The target was a 107-residue protein containing an MIP18 family-like domain, and the binder was a 121-residue nanobody.

Target sequence: MNISTNNPDMGAIATEALKQVIDPEIGLNIVDLGLVYRIDFLEEERQIVLEMTLTTQFCPMGEAITNSARESLQETFGDYTTEINLVFEPRWGHHLITEEGNMFLNS

Starting nanobody: QVQLVETGGGSVQAGDSLTLSCAASERGLKFINMGWYRQVPGKEREPVAALNWKTGIRNYADSVEGRFTISRDNAKNTMYLRMSSLKPEDTAVYYCAALYFDPESGFYKYWGQGTQVTVSS

Structure prediction before any mutation:
Amino acid sequence: MNISTNNPDMGAIATEALKQVIDPEIGLNIVDLGLVYRIDFLEEERQIVLEMTLTTQFCPMGEAITNSARESLQETFGDYTTEINLVFEPRWGHHLITEEGNMFLNS
Amino acid sequence: QVQLVETGGGSVQAGDSLTLSCAASERGLKFINMGWYRQVPGKEREPVAALNWKTGIRNYADSVEGRFTISRDNAKNTMYLRMSSLKPEDTAVYYCAALYFDPESGFYKYWGQGTQVTVSS
């Protein structure tokens, strides 16, 4: 698991919450799909900064996925606002899919 | 090489029903999903219905929900789109599509050549 975070305990909780977020075309959650790069907690601002990507730059489901991610973190961390930083560097590749994700896609 | 072959298109009257079929040339190939798209000249191809091969979950465009049903026959590696209560607005070229995942190469989307559906008022 290669998600960077400035708070390991809260990062683990956030990661589990983000497993509820499904790419609707693929049917796999965004953590196992390798779309989550970084989760930082800015305590003074009471803000979560989620750095994530999509499988392609022109994904028509991008807004639905990011909205679902925002909602999942808001439900889990009610005292925080969530900023989603959608990035395409480094470029996503299928090698970022977790072992669990590969098992799901190949079953 | 995977080929998708659509059949079942044609001309019908408003209110009629029509069933489209999509057969994949290679048996035993496991897709992530299969679905139907449609295209009216001068517009972009739009999704109509999809069936996730792993979960069995079906999704429909709002404009066809309640009227169209997607299904599959695993033995024939064939997907169907049952279209009822057809409207002139459903007139389009319908394309079958399949999303495949290869652990070494990633995701691929295969497309059929399309079949025309024409609904007269």

The site joined a target loop, Pro24 to Gly27, with the C-terminal region from Trp92 to Ser107. It offered nonpolar side chains such as Ile26, Ile97 and Leu105, the acidic Glu25, and backbone groups available for hydrogen bonding. Both chains are numbered sequentially, so nanobody positions do not follow an antibody numbering scheme. Nothing was measured: all structures and outcomes came from computational prediction. Each variant was compared with its parent, the best design up to that point.

The variant with p.Ile32Leu, p.Asn33Phe, p.Gly106Arg and p.Phe107Tyr seemed, in the prediction, to bind less strongly than the parent. In the parent, binder Ile32 and Phe107 both rested against target Ile26 and Leu105, and binder Asn33 hydrogen-bonded to the target Glu25 backbone. Phenylalanine cannot make that side-chain bond, but with no reliable placement of the variant, the cause remained open.

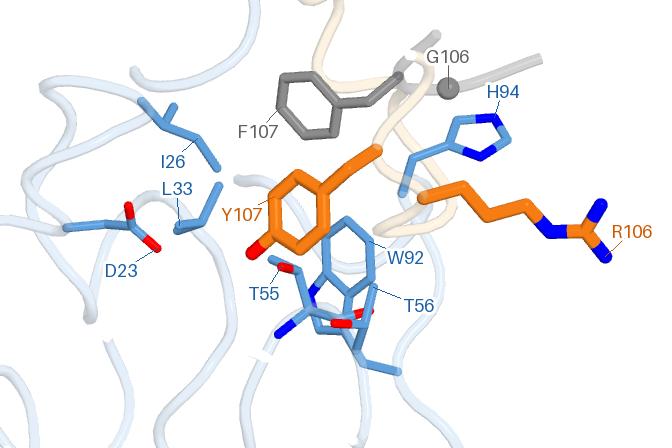
Changes p.Phe107Tyr and p.Gly106Arg laid onto the parent's pose near target Ile26, Trp92 and His94, with old side chains gray, new ones orange and target residues blue. Each close-up shows one of several predicted models, with close polar atoms joined by dashes; the text follows the consensus of the predictions, so the two can differ.

For p.Phe107His with p.Lys109Leu, predicted binding was lower. Binder Phe107 had lain against target Ile26, Trp92 and Leu105, and binder Lys109 had formed a salt bridge with target Glu25. The variant's pose was uncertain; a more polar ring on a nonpolar patch or the missing charge could have been responsible.

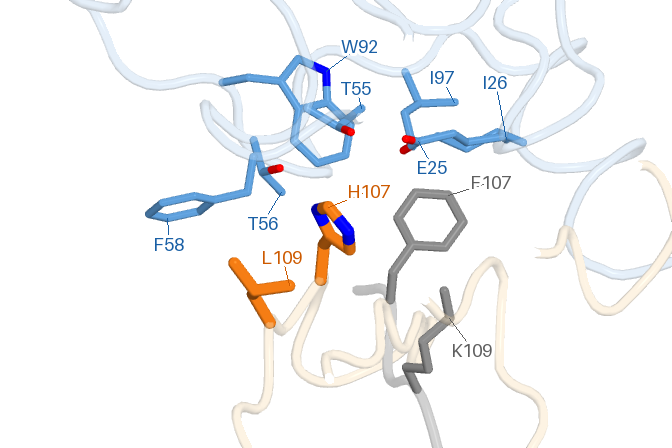
Changes p.Phe107His and p.Lys109Leu with target Glu25, Ile26 and Trp92.

Computationally, the binder carrying p.Asn33Asp and p.Phe101Ala bound unfavorably compared with the parent. No dependable complex emerged. Alanine removed the ring that had covered target Ile97, Leu105 and Asn106, while aspartate replaced a hydrogen-bond donor with a negative charge that might repel target Glu25.

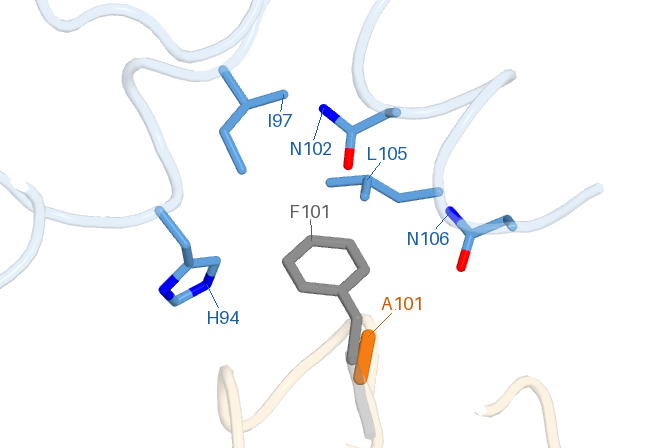
Change p.Phe101Ala laid onto the parent's pose beside target Ile97, Leu105 and Asn106.

With p.Asn52Tyr, p.Thr55Asn, p.Asp102Arg and p.Ser105Gly, the predicted consequence for complex formation was a loss. Binder Asn52 had hydrogen-bonded to the target Ile26 backbone, whereas the other changed residues made little or no contact. Tyrosine may have been too bulky there, though the pose was too uncertain to tell.

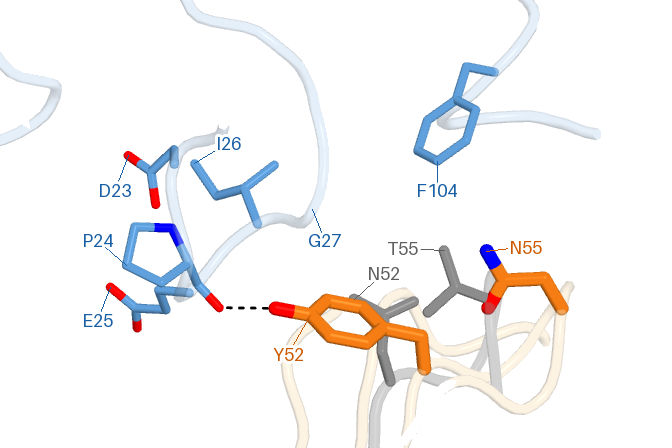
Changes p.Asn52Tyr and p.Thr55Asn near target Ile26, Gly27 and Phe104.

The p.Pro103Glu variant appeared in the model to bind more strongly than the parent. Binder Pro103, in CDR3, had made a backbone hydrogen bond to target His94 and leaned on target Asn106. Glutamate kept the backbone bond, reached target Asn102 and hydrogen-bonded to Asn106, so a longer, polar side chain probably suited these amides. This variant became the parent.

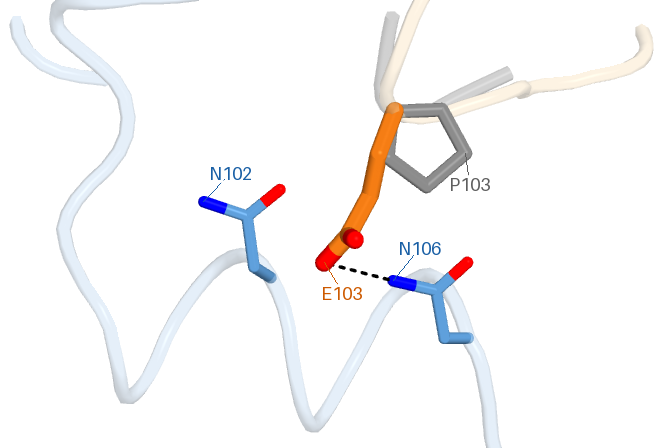
Change p.Pro103Glu with target Asn102 and Asn106.

For p.Ser105Thr, predicted binding was steady. Serine and threonine both only grazed target His94, so the added methyl group apparently found little to do. The parent was kept.

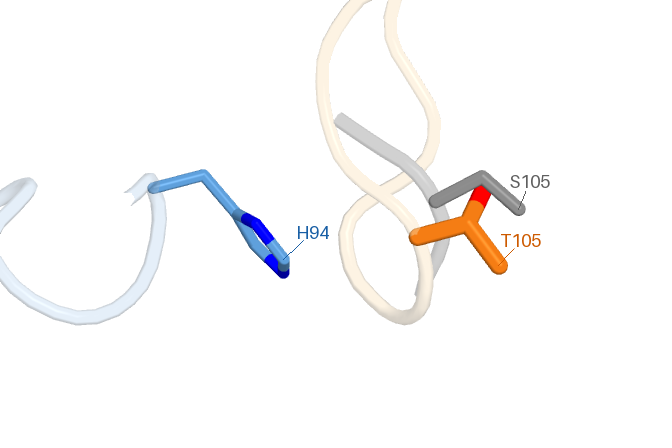
Change p.Ser105Thr beside target His94.

Computationally, the binder carrying p.Leu99Ile and p.Phe101Ile bound far less favorably than the parent and could not be placed reliably. Binder Leu99 had only brushed target Glu25 and Ile26, while binder Phe101 sat against target Ile97, Leu105 and Asn106. Both changes preserved hydrophobicity, suggesting that shape mattered too, perhaps especially the flat ring.

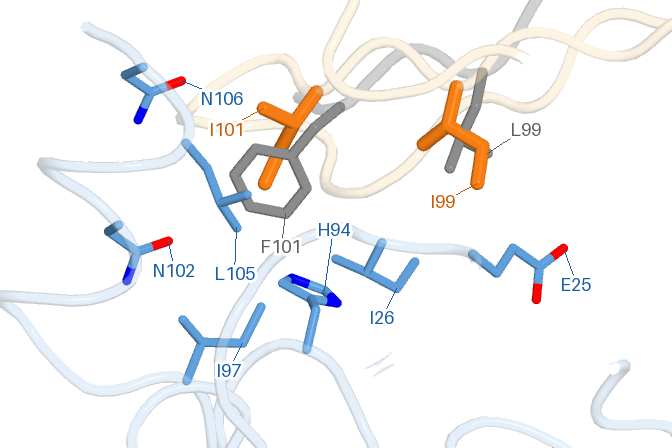
Changes p.Phe101Ile and p.Leu99Ile with target Glu25, Ile26, Ile97 and Leu105.

Combining p.Asn33Asp and p.Phe107Lys brought a large predicted loss in complex formation, with no trustworthy pose. Lysine put a charge where the parent's ring met target Ile26, Leu33, Trp92 and Leu105, which would be costly to bury. Aspartate again removed the amide that bonded to the target Glu25 backbone, so either change could have contributed.

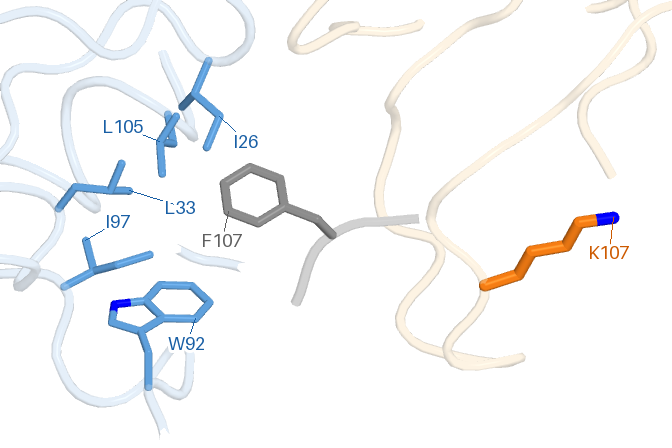
Change p.Phe107Lys laid onto the parent's pose among target Ile26, Leu33, Trp92 and Leu105.

The variant with p.Lys54Arg, p.Thr55Tyr, p.Phe101Ser and p.Gly106Ser was predicted to bind less strongly than the parent. Binder Lys54 had lain along target Phe104 and Leu105 and bonded to the target Ser107 backbone. The variant enlarged this CDR2 residue and its neighbor while stripping away the ring of binder Phe101; its uncertain pose left these effects unresolved.

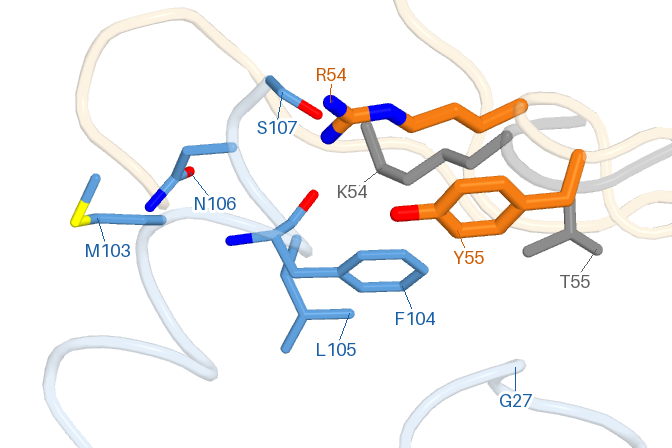
Changes p.Lys54Arg and p.Thr55Tyr laid onto the parent's pose near target Gly27, Phe104, Leu105 and Ser107.

For p.Asn33Asp, p.Asn52Met, p.Glu103Tyr and p.Glu104Asp together, modelled binding was lower. Every replaced residue had made a hydrogen bond: binder Asn33 and Asn52 to the backbone of target Glu25 and Ile26, and both glutamates through their own backbones to target His94. Without a settled pose, it was unclear which bonds survived.

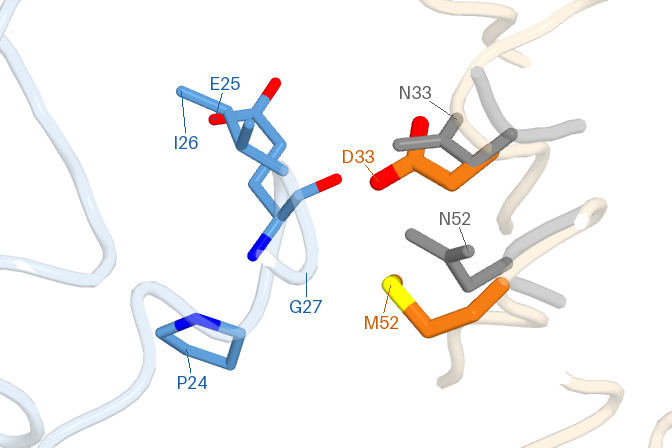
Changes p.Asn52Met and p.Asn33Asp beside the target loop from Pro24 to Gly27.

Computationally, the binder carrying p.Asn52Val and p.Ile57Leu bound favorably compared with the parent. Valine traded the hydrogen bond to target Ile26 for packing against Ile26 and Gly27, and leucine reached target Pro24, where isoleucine had made no lasting contact. A closer nonpolar fit to this loop plausibly outweighed the lost bond and the lost contact of binder Lys54 with target Leu105. Both changes were carried forward.

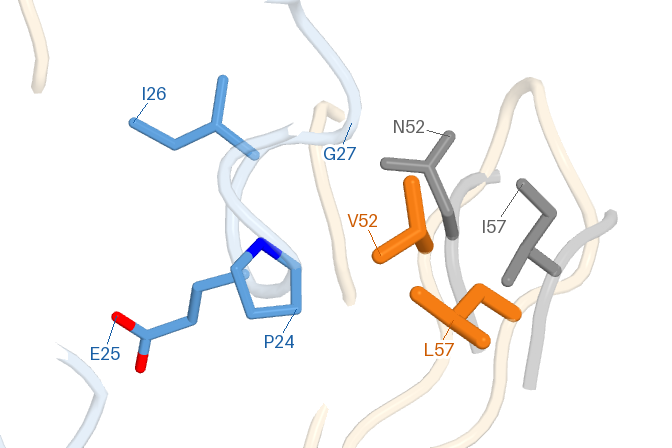
Changes p.Asn52Val and p.Ile57Leu with target Pro24, Ile26 and Gly27.

The change p.Lys109Glu made essentially no difference to predicted complex formation. The starting salt bridge to target Glu25 was already absent in this parent, and neither lysine nor glutamate held a stable contact, which may explain why charge reversal was tolerated. Binder Lys54 regained target Leu105 but lost a hydrogen bond to target Ser107. The parent stayed.

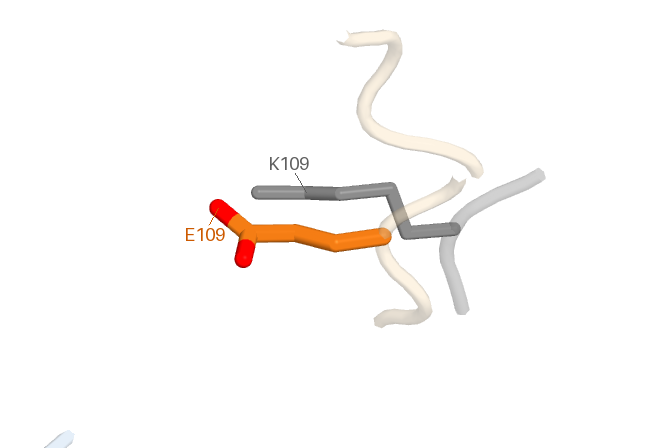
Change p.Lys109Glu, with no target residue close enough to be drawn.

The variant with p.Phe101Val and p.Glu103Met seemed, by computation, to bind far less strongly than the parent, and its position was unresolved. Valine was probably too short to span target Ile97, Leu105 and Asn106 as the ring had. Methionine also removed the polar group near target Asn102.

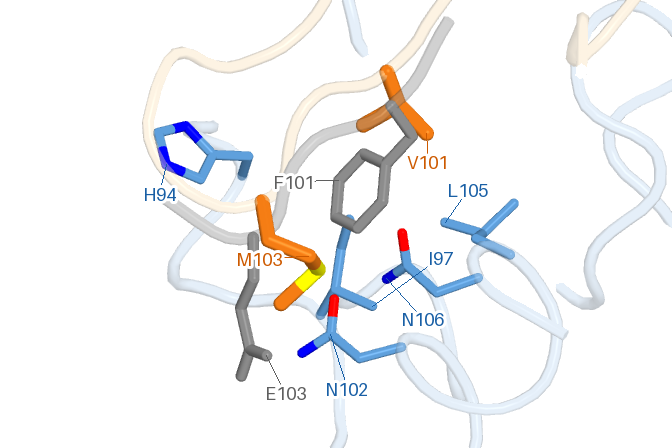
Changes p.Glu103Met and p.Phe101Val with target His94, Ile97, Asn102, Leu105 and Asn106.

For p.Lys30Ser with p.Asn33His, predicted binding was lower. Serine gave up the lysine's hydrogen bond to the target Asn106 backbone and only grazed target Ser107, while histidine pressed against target Glu25 without the asparagine's bond to its backbone. Binder Lys54 also lost a bond to Ser107. Renewed contacts, including the salt bridge from binder Lys109 to Glu25, apparently did not compensate.

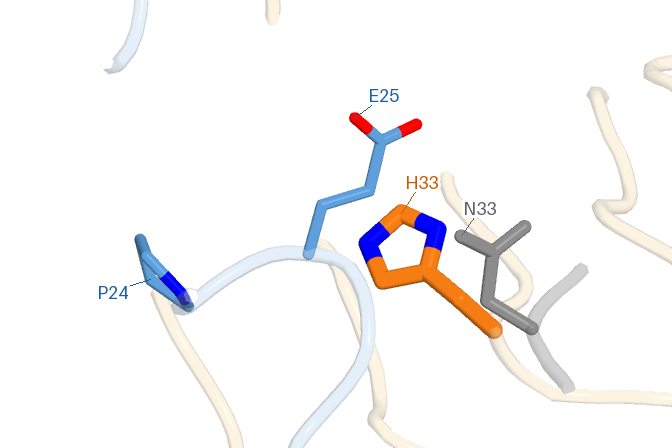
Change p.Asn33His beside target Pro24 and Glu25.

Computationally, the binder carrying p.Ile32Leu, p.Asp102Asn, p.Glu104Thr and p.Phe107Ser bound much less favorably than the parent. No reliable pose was found. Serine could hardly cover target Ile26, Leu33, Trp92 and Leu105 as the ring had, but the variant also altered binder Ile32 on the same patch and binder Glu104 at target His94.

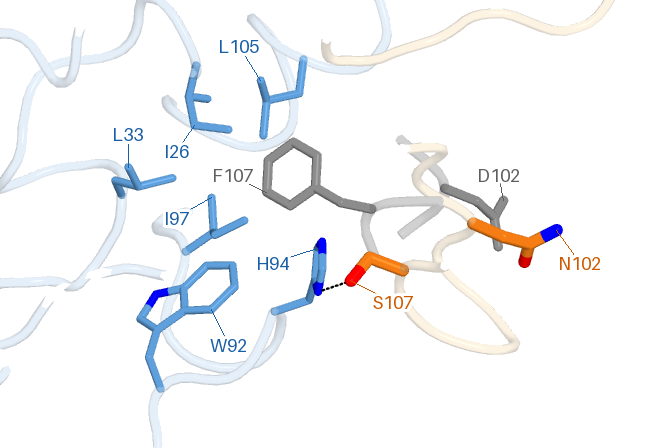
Changes p.Phe107Ser and p.Asp102Asn near target Ile26, Trp92, His94 and Leu105.

With p.Trp53Glu and p.Thr55Val, the predicted consequence for complex formation was a gain. Valine settled against target Gly27, where the similarly sized threonine had made no persistent contact, so exchanging a hydroxyl for a methyl may have helped. Binder position 53 stayed off the target either way, leaving its role unexplained. Although binder Lys30 lost its bond to target Asn106, this variant became the parent.

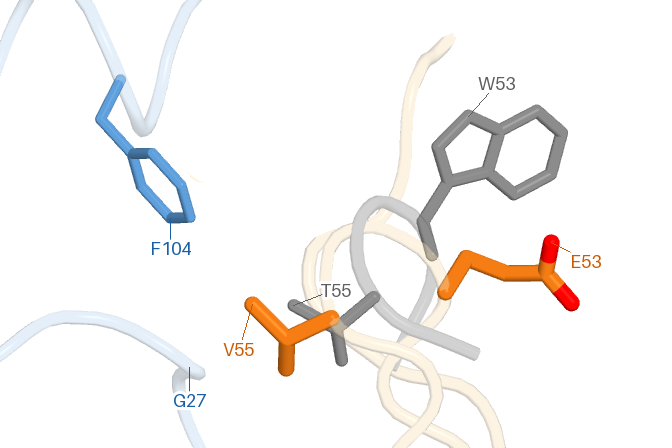
Changes p.Thr55Val and p.Trp53Glu with target Gly27 and Phe104.

The variant with p.Phe31Pro, p.Asp102Asn, p.Ser105Thr and p.Lys109Glu appeared in the model to bind more strongly than the parent. The new binder Asn102 and Thr105 merely brushed target His94, and Pro31 and Glu109 held no contact. Elsewhere, binder Phe107 picked up target Leu105, while binder Lys30 left target Ser107. The contacts did not clearly explain the gain; an indirect effect on loop shape was possible. All four changes were kept.

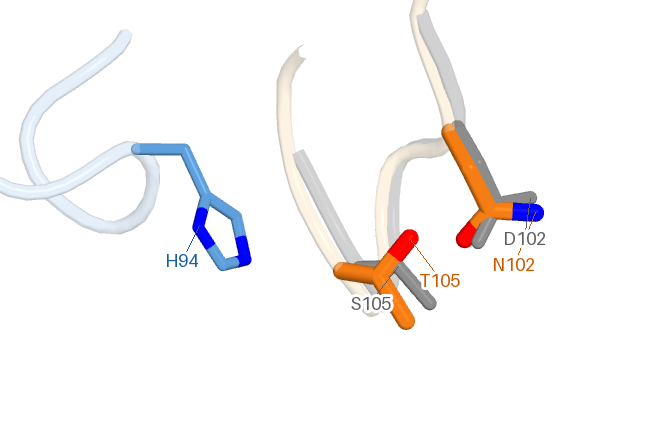
Changes p.Ser105Thr and p.Asp102Asn near target His94.

For p.Val55Ile with p.Gly106Asp, predicted binding was far lower. Isoleucine touched target Gly27 as well as Phe104, which valine had contacted in this parent, and aspartate pressed on target His94, which glycine had only skimmed. However, binder Glu104 lost its backbone bond to His94, and binder Phe107 lost target Leu33 and Leu105. Added bulk at either position, or the loss of glycine's flexibility, may have displaced CDR3. The parent was retained.

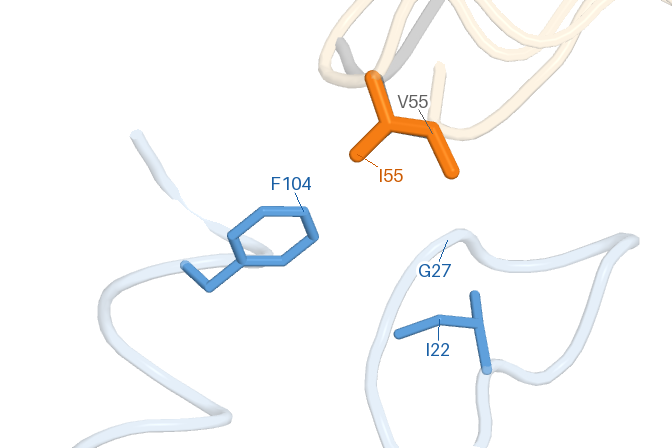
Change p.Val55Ile with target Ile22, Gly27 and Phe104.

The best design overall carried p.Phe31Pro, p.Asn52Val, p.Trp53Glu, p.Thr55Val, p.Ile57Leu, p.Asp102Asn, p.Pro103Glu, p.Ser105Thr and p.Lys109Glu. It was predicted to bind far better than the starting nanobody, and its interface was modelled with confidence.

Final nanobody: QVQLVETGGGSVQAGDSLTLSCAASERGLKPINMGWYRQVPGKEREPVAALVEKVGLRNYADSVEGRFTISRDNAKNTMYLRMSSLKPEDTAVYYCAALYFNEETGFYEYWGQGTQVTVSS

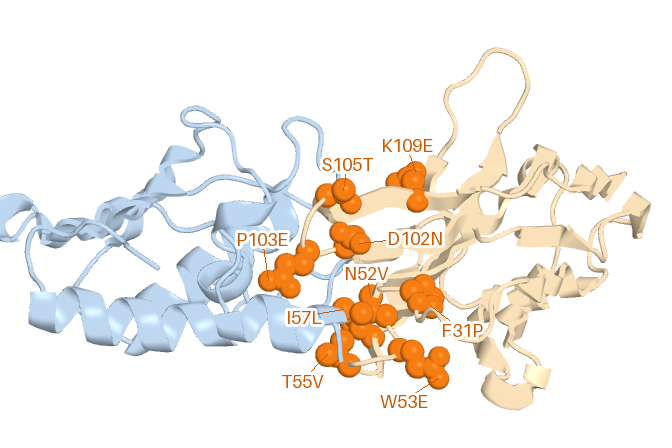
The final complex, with the target pale blue, the binder pale orange and side chains that differ from the start shown as orange spheres.

The predictions favored a nonpolar center, with binder Phe101 on target Ile97 and Leu105, binder Phe107 on target Ile26, Leu33, Trp92 and Leu105, and binder Ile32 on target Ile26 and Leu105. Around it they favored hydrogen bonds: binder Asn33 and Asn59 to the backbone of target Glu25 and Pro24, respectively, binder Lys54 to target Phe104 and Ser107, and the backbone of binder Glu103 and Glu104 to target His94. Glutamate at binder position 103, beside target Asn102, was the only change shown to help on its own. In CDR2, compact aliphatic side chains were favored, with binder Val52, Val55 and Leu57 ending against target Glu25, Phe104 and Pro24, respectively.

The predictions disfavored every variant that replaced binder Phe101, Phe107, Ile32, Asn33 or Gly106, or put a side chain larger than valine at position 52 or 55, although those changes always came with others. They gave little reason to preserve the salt bridge from binder Lys109, and added contacts were not favored when they came at the expense of the central packing or the backbone hydrogen bonds.